The target is a SnoaL-like domain-containing protein from Actinomycetes.

Target sequence: MNDSDAIVATALDYFEGWYDADLARVDRALHPQLAKRHAARVSGHDPGVTTKERLLELVRGGGGAEDKTQDPIEVAVVDIHHDIAAAVVRSAQYREYLHLLRTADGRWEIVNAFWQFTDPDQALPE

Starting binder sequence: SERRRRYAIAAQAYEAARAERKARGEPLTFSAFFEDTKAILKAGDTGFRPQRSEVFLTVLKLMKKNGDPVDDARDFLP

Predicted starting complex, target first:
């Protein structure tokens, strides 16, 4: 498997794992020091950091399954440079910019995610 | 439209949960309303299955309009 395919596999482990409540897929996709940040000021504060531990708690609670649709998940590998890479993932609910780190065994793990809702007007209209 | 009908149902669920919590002196936190609203919508059996993201953003919008504290909402961003 080439690096581009391996990065896509990690991104799909992350997104499909989220939607399918598949803890093992999400766990292997994420670096232990994951830092995930949301672009919008949802609470009126600066974006906080969602840790790997918090994200796995949300997976265990089935949060992603509550968002699952039949819409495709699209992954674009933007750049690969030795042990680091950048990718974009798009789904019905989320647009995420990822930084990935190569593991010693040739897999990739997500170390940063910076994201926004795909449609910030997803709130139900009055 | 169907989305506006869903808004009305979700807003009614939120207002009911809010009134109950105020009457009981219970916290008016995002976490509480997010879960209460989802539970009411699920129990309603209206054929309406809102996505988590729709409920998240709708409850957040409603709480902001009422001036309710929303600081804990960030804990529920995936």
């Amino acid at each position: 498997m080439n690096d581009s395919d391996a990065i896509v596999a990690t991104a799909l482990d992350y997104f499909e794992g989220w939607y399918d409540a598949d803890l093992a897929r999400v766990d292997r996709a994420l670096h232990p020091q994951l830092a995930k940040r949301h672009a919008a000021r949802v609470s009126g504060h600066d974006p906080g950091v969602t840790t790997k531990e918090r994200l796995l708690e949300l997976v265990r609670g089935g949060g992603g399954a509550e968002d699952k649709t039949q819409d495709p998940i699209e992954v674009a590998v933007v750049d690969i440079h030795h042990d680091i890479a950048a990718a974009v993932v798009r789904s019905a609910q989320y647009r995420e910019y990822l930084h990935l780190l190569r593991t010693a065994d040739g897999r990739w793990e997500i170390v940063n995610a910076f994201w926004q809702f795909t449609d910030p007007d997803q709130a139900l209209p009055e | 439209s169907e989305r506006r009908r869903r808004y009305a149902i979700a807003a009614q669920a939120y207002e009911a949960a809010r009134a109950e919590r105020k009457a009981r002196g219970e916290p008016l936190t995002f976490s509480a309303f997010f879960e209460d609203t989802k539970a009411i919508l699920k129990a309603g059996d209206t054929g309406f299955r809102p996505q988590r993201s729709e409920v998240f953003l709708t409850v957040l919008k409603l709480m902001k309009k009422n001036g309710d504290p929303v600081d804990d909402a960030r804990d529920f961003l995936p």

All structures and binding effects described here are computed rather than measured, and may be mistaken.

When Gln51 to Tyr, Arg52 to Phe and Leu60 to Glu enter the starting binder, which serves as the first reference, predicted affinity falls sharply. In the reference, Gln51 hydrogen-bonds to target Gln93, Arg52 forms a salt bridge with target Glu66, and Leu60 rests against target Val42. The variant cannot be placed reliably, so a lost charge pair and a carboxylate beside valine are only possible explanations.

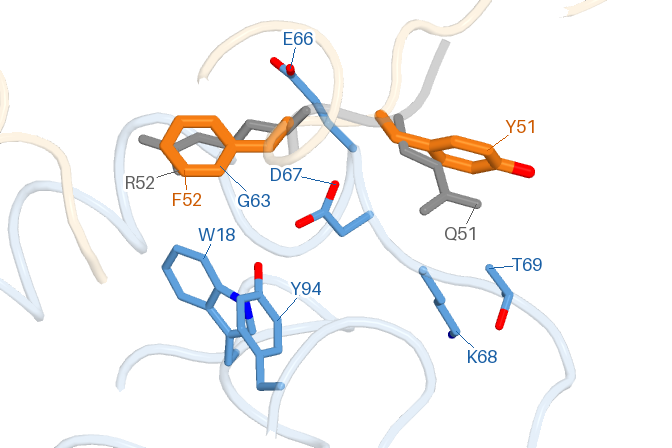
Arg52 to Phe and Gln51 to Tyr near target Glu66, Asp67 and Thr69, with old side chains in gray, new ones in orange and target residues in blue. Each close-up shows one of several predicted models, with close polar atoms joined by dashes; the text follows the consensus of the predictions, so the two can differ.

The design carrying Ser53 to Lys and Arg74 to Gln is predicted to bind far less strongly than the reference. Ser53, in helix 3, hydrogen-bonds to target Asp67 through both backbone and side chain. Lysine loses both bonds and reaches target Gln122 instead, suggesting that fit matters more here than opposite charge. Gln74 gains contacts with target Gly48 and Thr50 without rescuing the design.

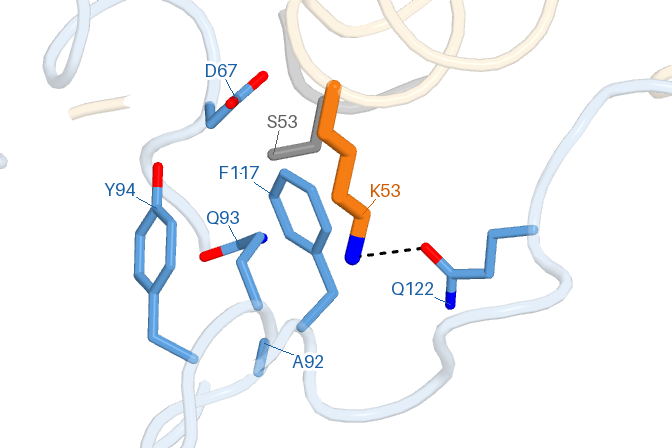
Ser53 to Lys beside target Asp67, Gln93, Phe117 and Gln122.

Ala10 to Met, Leu57 to Tyr and Arg74 to Leu together appear to hurt predicted binding badly. Met10 and Leu74 make little or no contact. In helix 3, Leu57 lies against target Phe117, Gln122 and Ala123, whereas tyrosine keeps only Phe117. Helix 1 also loses contacts with the target's C-terminal tail, which the larger ring may displace.

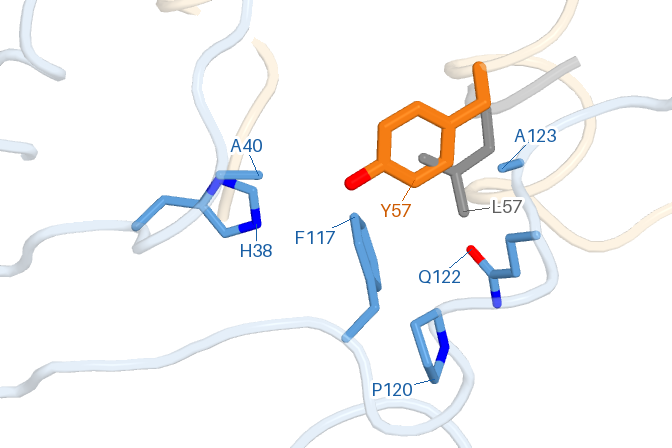
Leu57 to Tyr with target Phe117, Gln122 and Ala123.

With Tyr7 to Asn, Val70 to Ser and Pro78 to Leu in the binder, modelled affinity drops steeply. Position 7 in helix 1 trades target Leu124, Pro125 and Glu126 for Gln122, and loop position 70 leaves target Ser43. Leu78 preserves the terminal proline's contacts with target Trp18, Tyr94 and Trp115. Reduced packing by the smaller polar residues is a plausible cause, though no edit is isolated.

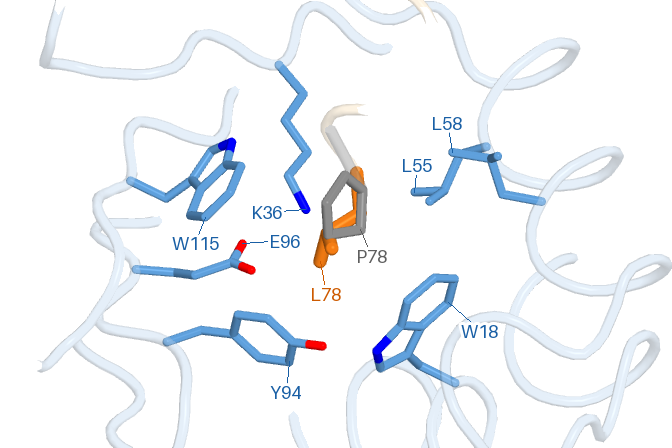
Pro78 to Leu among target Trp18, Lys36, Tyr94 and Trp115.

The variant with Phe33 to Leu and Gln51 to Leu is expected to bind more strongly than the reference. Position 33 in helix 2 has no lasting target contact before or after. Leu51, in the loop preceding helix 3, gives up the hydrogen bond to target Gln93 but lies against target Thr69 as well as Asp67. This packing may outweigh the bond, although an indirect effect of Leu33 is possible. Both edits are carried into the new reference.

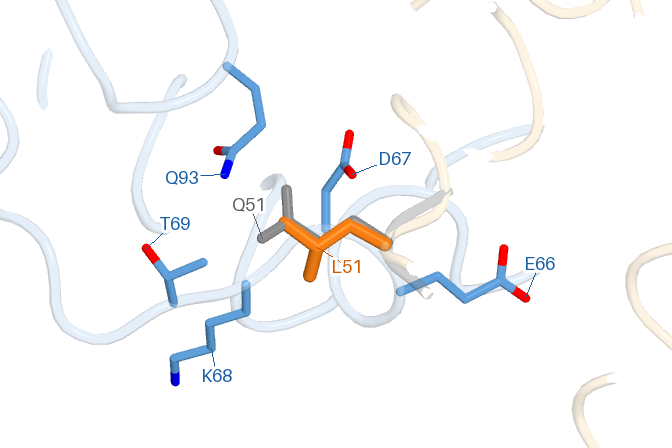
Gln51 to Leu next to target Asp67, Thr69 and Gln93.

Ser53 to Thr, Lys61 to Arg and Arg74 to His seem, in combination, to damage predicted binding severely. In the reference, Ser53 bonds to target Asp67, Lys61 touches target Ala123, and Arg74 grazes target Ser43 and Gly48. No dependable arrangement emerges for the variant, so contacts cannot explain the loss.

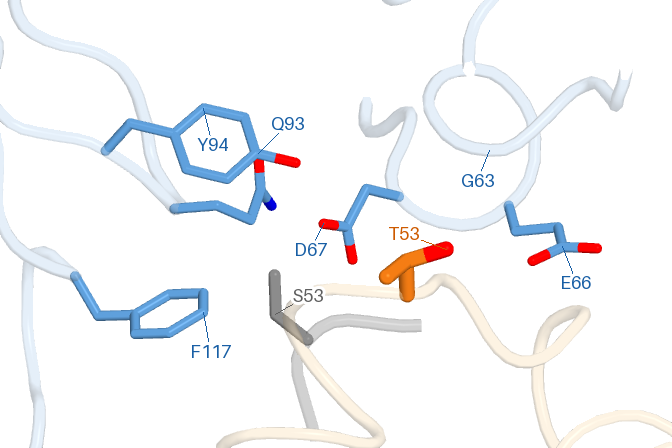
Ser53 to Thr, with the variant laid onto the reference pose, near target Asp67, Gln93 and Phe117.

When Leu77 to Val and Pro78 to Gly are introduced, predicted affinity falls. Valine retains target Val42 and Trp115 but no longer reaches His38 or Phe117. Glycine keeps a backbone hydrogen bond to target Lys36 while surrendering the packing against target Trp18, Tyr94 and Trp115. This largely aromatic surface probably needs more nonpolar bulk from the binder's C-terminus.

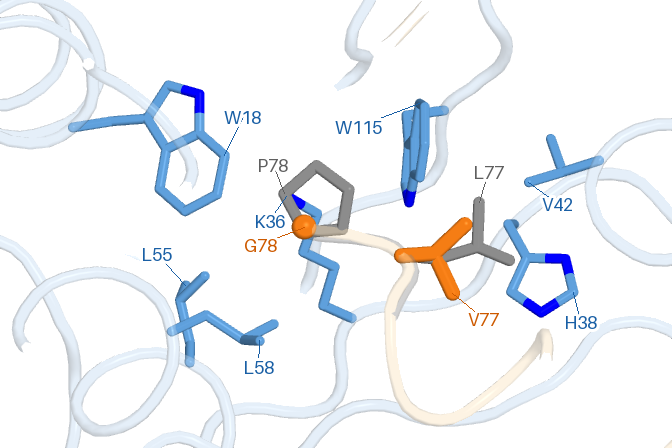
Pro78 to Gly and Leu77 to Val with target Trp18, Lys36, His38 and Trp115.

The design combining Ser53 to Gln and Asp75 to Glu is computed to bind much more weakly than the reference. Ser53 originally bonds to target Asp67, and the backbone of Asp75, in helix 4, to target Arg54. Glutamine may be too long for the serine's site, but the variant's placement is too uncertain to confirm this.

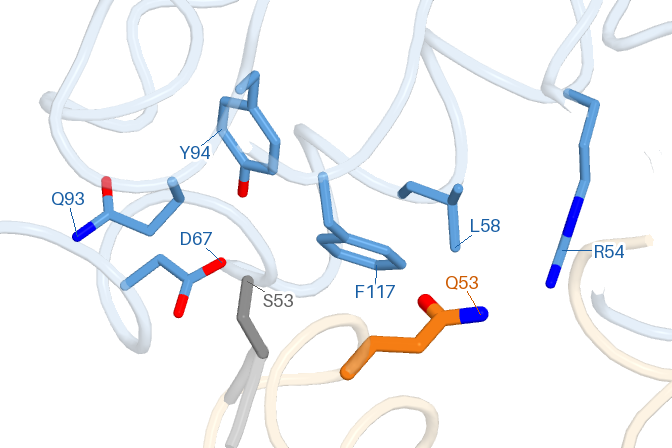
Ser53 to Gln, with the variant superimposed on the reference pose, beside target Asp67, Gln93 and Phe117.

Leu51 to Tyr, Leu57 to Phe and Phe76 to Gln appear to weaken modelled binding. Tyr51 keeps target Asp67 and Thr69, Phe57 keeps target Phe117 and adds Gln122, and position 76 still only brushes target Arg54 and Leu58. Such similar contacts leave the decline unexplained.

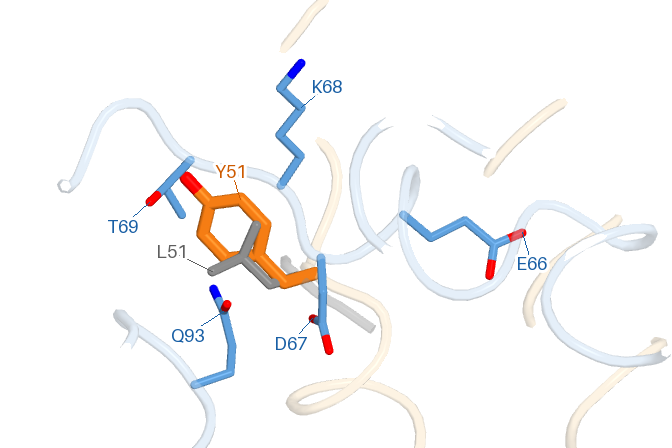
Leu51 to Tyr near target Asp67 and Thr69.

When the binder receives Lys38 to Phe and Thr58 to Ala, predicted affinity holds, and the reference is retained. Phe38 in helix 2 lies against target Glu66 where lysine formed a salt bridge. Binder Arg52 also loses its bridge to that glutamate, but binder Lys42 gains one, which may compensate. Position 58 goes from no steady contact to a marginal one with target Ala123.

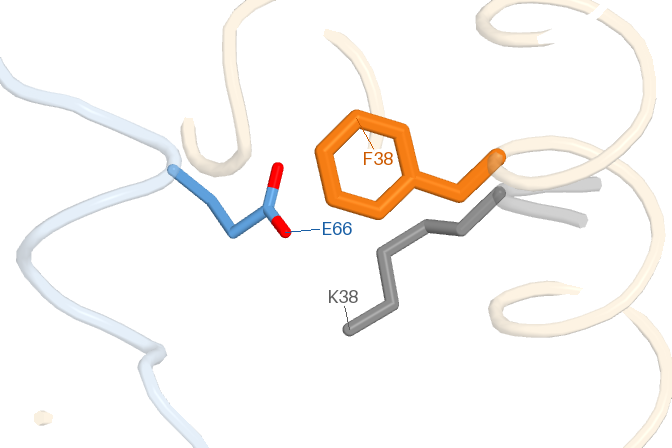
Lys38 to Phe beside target Glu66.

The variant with Tyr7 to Gln and Arg52 to Gln is predicted to bind far less tightly than the reference. Position 7 loses its hold on target Gln122 and Ala123. Gln52, in helix 3, preserves the backbone hydrogen bonds to target Glu66 and Asp67 but cannot form a salt bridge. Binder Lys38 loses its bridge too, while binder Arg49 gains one to Glu66. Either edit could account for the loss.

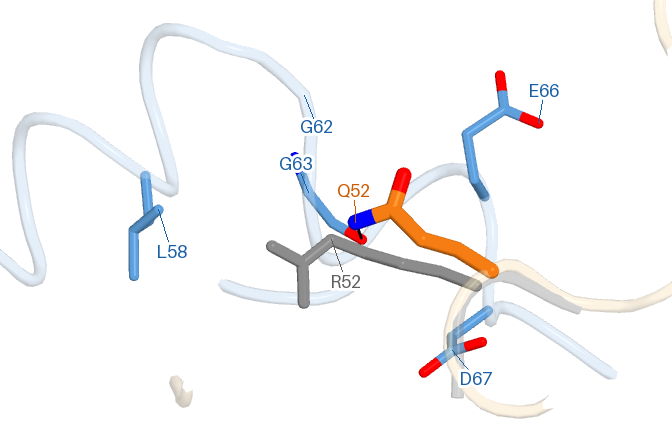
Arg52 to Gln with target Gly63, Glu66 and Asp67.

Pairing Tyr7 to Trp with Arg52 to Phe seems very harmful to computed binding. Trp7 lacks the tyrosine's hydrogen bond to target Gln122 and lies against target Ala123 and Leu124. Phe52 keeps the backbone bonds and packs along target Gly63, Glu66 and Asp67, but offers this acidic stretch no positive charge, which may be part of the cost.

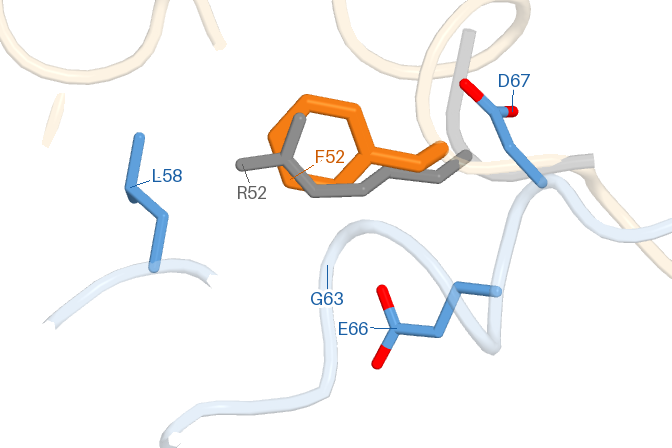
Arg52 to Phe alongside target Gly63, Glu66 and Asp67.

With Tyr7 to Trp and Asp75 to Ser, expected affinity is about unchanged, and neither edit is kept. Trp7 touches target Gln122 without the former hydrogen bond. Ser75 retains the bond to target Arg54, which uses the binder's backbone. Since tryptophan is tolerated here, Phe52 becomes the likelier cause of the preceding loss.

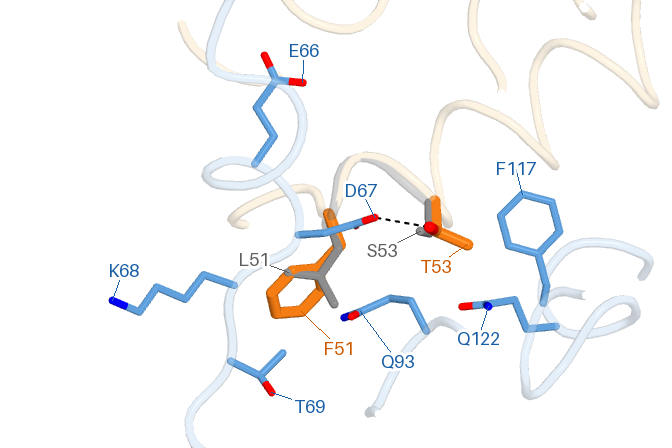
Tyr7 to Trp near target Gln122, Ala123 and Leu124.

The design with Leu51 to Phe, Ser53 to Thr and Lys61 to Gly is modelled as binding about as strongly as the reference, which stays in place. Phe51 covers the same target residues as leucine, and Thr53 keeps both bonds to target Asp67, presumably because it also holds a hydroxyl close to the backbone. Gly61 gives up target Ala123 with no evident net cost.

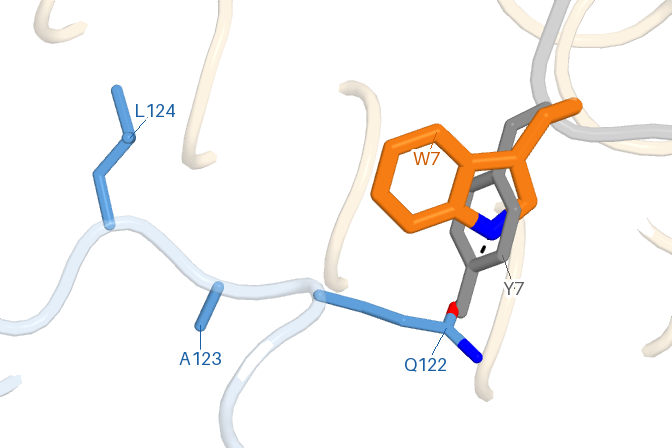
Ser53 to Thr and Leu51 to Phe with target Asp67, Thr69, Gln93 and Phe117.

Leu51 to Glu with Ser53 to Ala appears to impair predicted binding greatly. Glu51 gains a hydrogen bond to target Gln93, but leaves target Thr69 and brings a negative charge close to target Asp67. Ala53 keeps the backbone bond to that aspartate and loses the side-chain bond. Repulsion and the missing hydroxyl may both contribute.

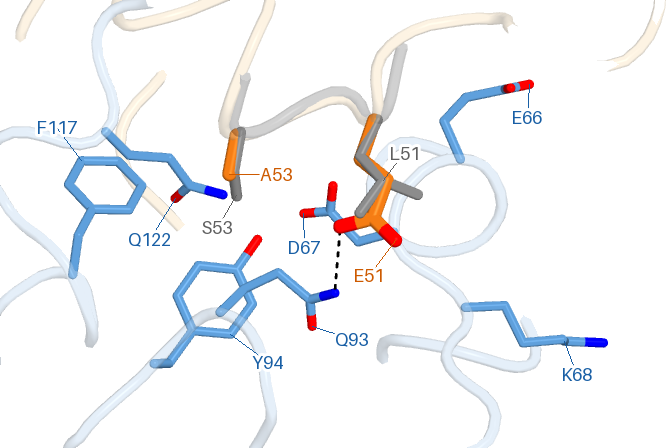
Leu51 to Glu and Ser53 to Ala around target Asp67, Gln93 and Phe117.

When Arg4 to Tyr, Arg52 to Phe and Leu57 to Glu are made together, computed affinity falls a long way. Tyr4 meets target Pro125, where arginine only skimmed Glu126. Phe52 again forfeits the salt bridge to target Glu66, and Glu57 sets a carboxylate against nonpolar target Phe117 and Pro120, probably a poorer match than leucine.

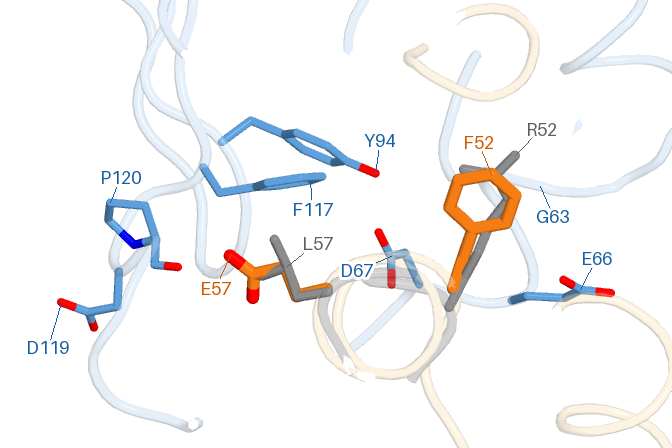
Arg52 to Phe and Leu57 to Glu with target Glu66, Asp67, Phe117 and Pro120.

The variant bearing Arg3 to Gln, Arg52 to Lys and Phe76 to Tyr is expected to bind much less strongly than the reference. The original arginines form salt bridges with target Asp119 and Glu66, respectively, while Phe76 is peripheral. The variant has no trustworthy pose to interpret, but keeping a positive charge at position 52 does not suffice in this combination.

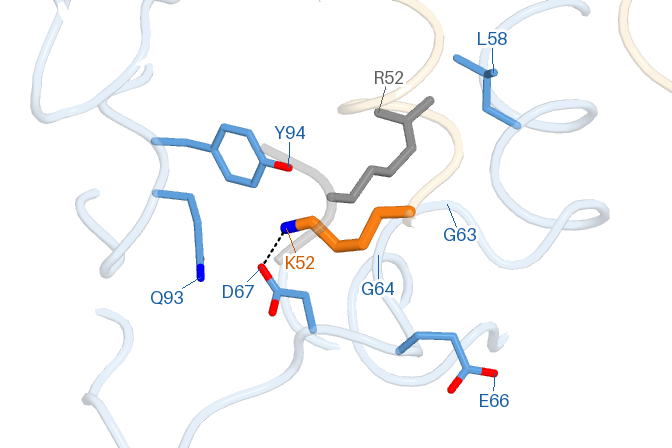
Arg52 to Lys near target Gly63, Glu66 and Asp67.

Glu20 to Ala, Pro50 to Phe and Arg74 to His together seem to help predicted binding, and all are carried into a new reference. Position 20 still has no steady target contact, and Phe50 only just reaches target Glu66. Where Arg74 made glancing contact, His74 in helix 4 settles against target Pro47 and Gly48 and hydrogen-bonds to the Gly48 backbone. A compact polar ring may suit this loop, although histidine also appeared in an earlier, much poorer design and cannot take sole credit.

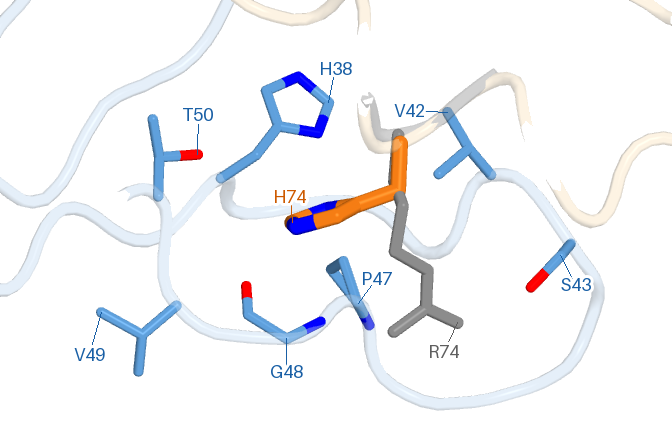
Arg74 to His beside target Ser43, Pro47 and Gly48.

When Ser53 to Thr and Lys61 to Arg are added to this reference, predicted affinity stays about level, and the edits are not retained. Threonine again preserves both bonds to target Asp67. Arg61 bonds to the backbone of target Leu124, where lysine bonded to Ala123. Together with His74, these edits fared far worse before Ala20 and Phe50 were present, suggesting a dependence on context that the contacts do not explain.

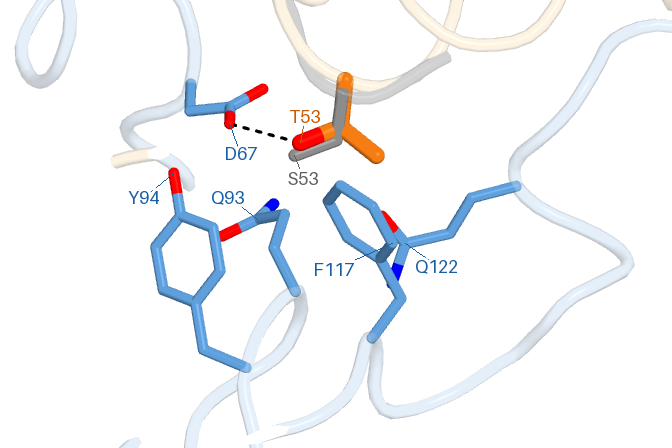
Ser53 to Thr with target Asp67, Phe117 and Gln122.

The best design overall carries Glu20 to Ala, Phe33 to Leu, Pro50 to Phe, Gln51 to Leu and Arg74 to His, and is predicted to bind far better than the starting binder.

Final binder sequence: SERRRRYAIAAQAYEAARAARKARGEPLTFSALFEDTKAILKAGDTGFRFLRSEVFLTVLKLMKKNGDPVDDAHDFLP

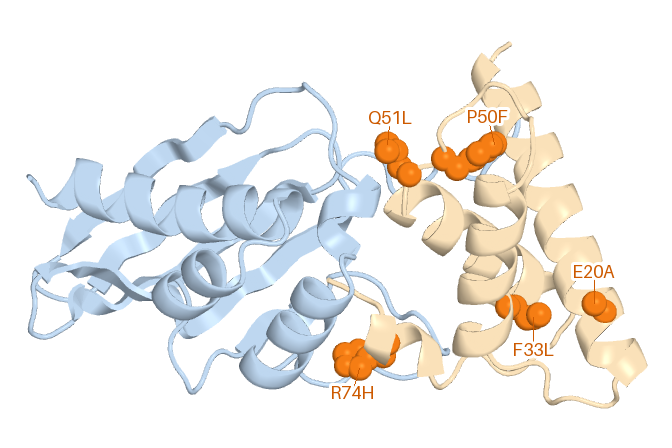
The whole final complex, with the target in pale blue, the binder in pale orange and side chains that differ from the start as orange spheres.

The predictions favor a binder that holds target Glu66 and Asp67 through the start of helix 3. They prefer arginine at binder position 52, since every design replacing it fares far worse, and a small hydroxyl side chain at 53, either serine or, in some backgrounds, threonine. Leucine at 51 suits the surface by target Asp67 and Thr69, with phenylalanine also tolerated. Binder Phe56, Leu57 and Leu60 provide nonpolar cover for target Val42 and Phe117, while binder Leu77 and Pro78 occupy the aromatic surface around target Trp115. Histidine at 74, accompanied by Ala20 and Phe50, is favored beside target Pro47 and Gly48, and an aromatic residue at 7 maintains contact with the target's tail. Binder positions 38, 58, 61 and 75 appear more permissive.

The predictions disfavor glutamate at binder positions 51, 57 and 60, aromatic rings at 57, long side chains or alanine at 53, amides at 7, and smaller residues at the C-terminus. Because every design combines edits, each of these preferences remains an inference.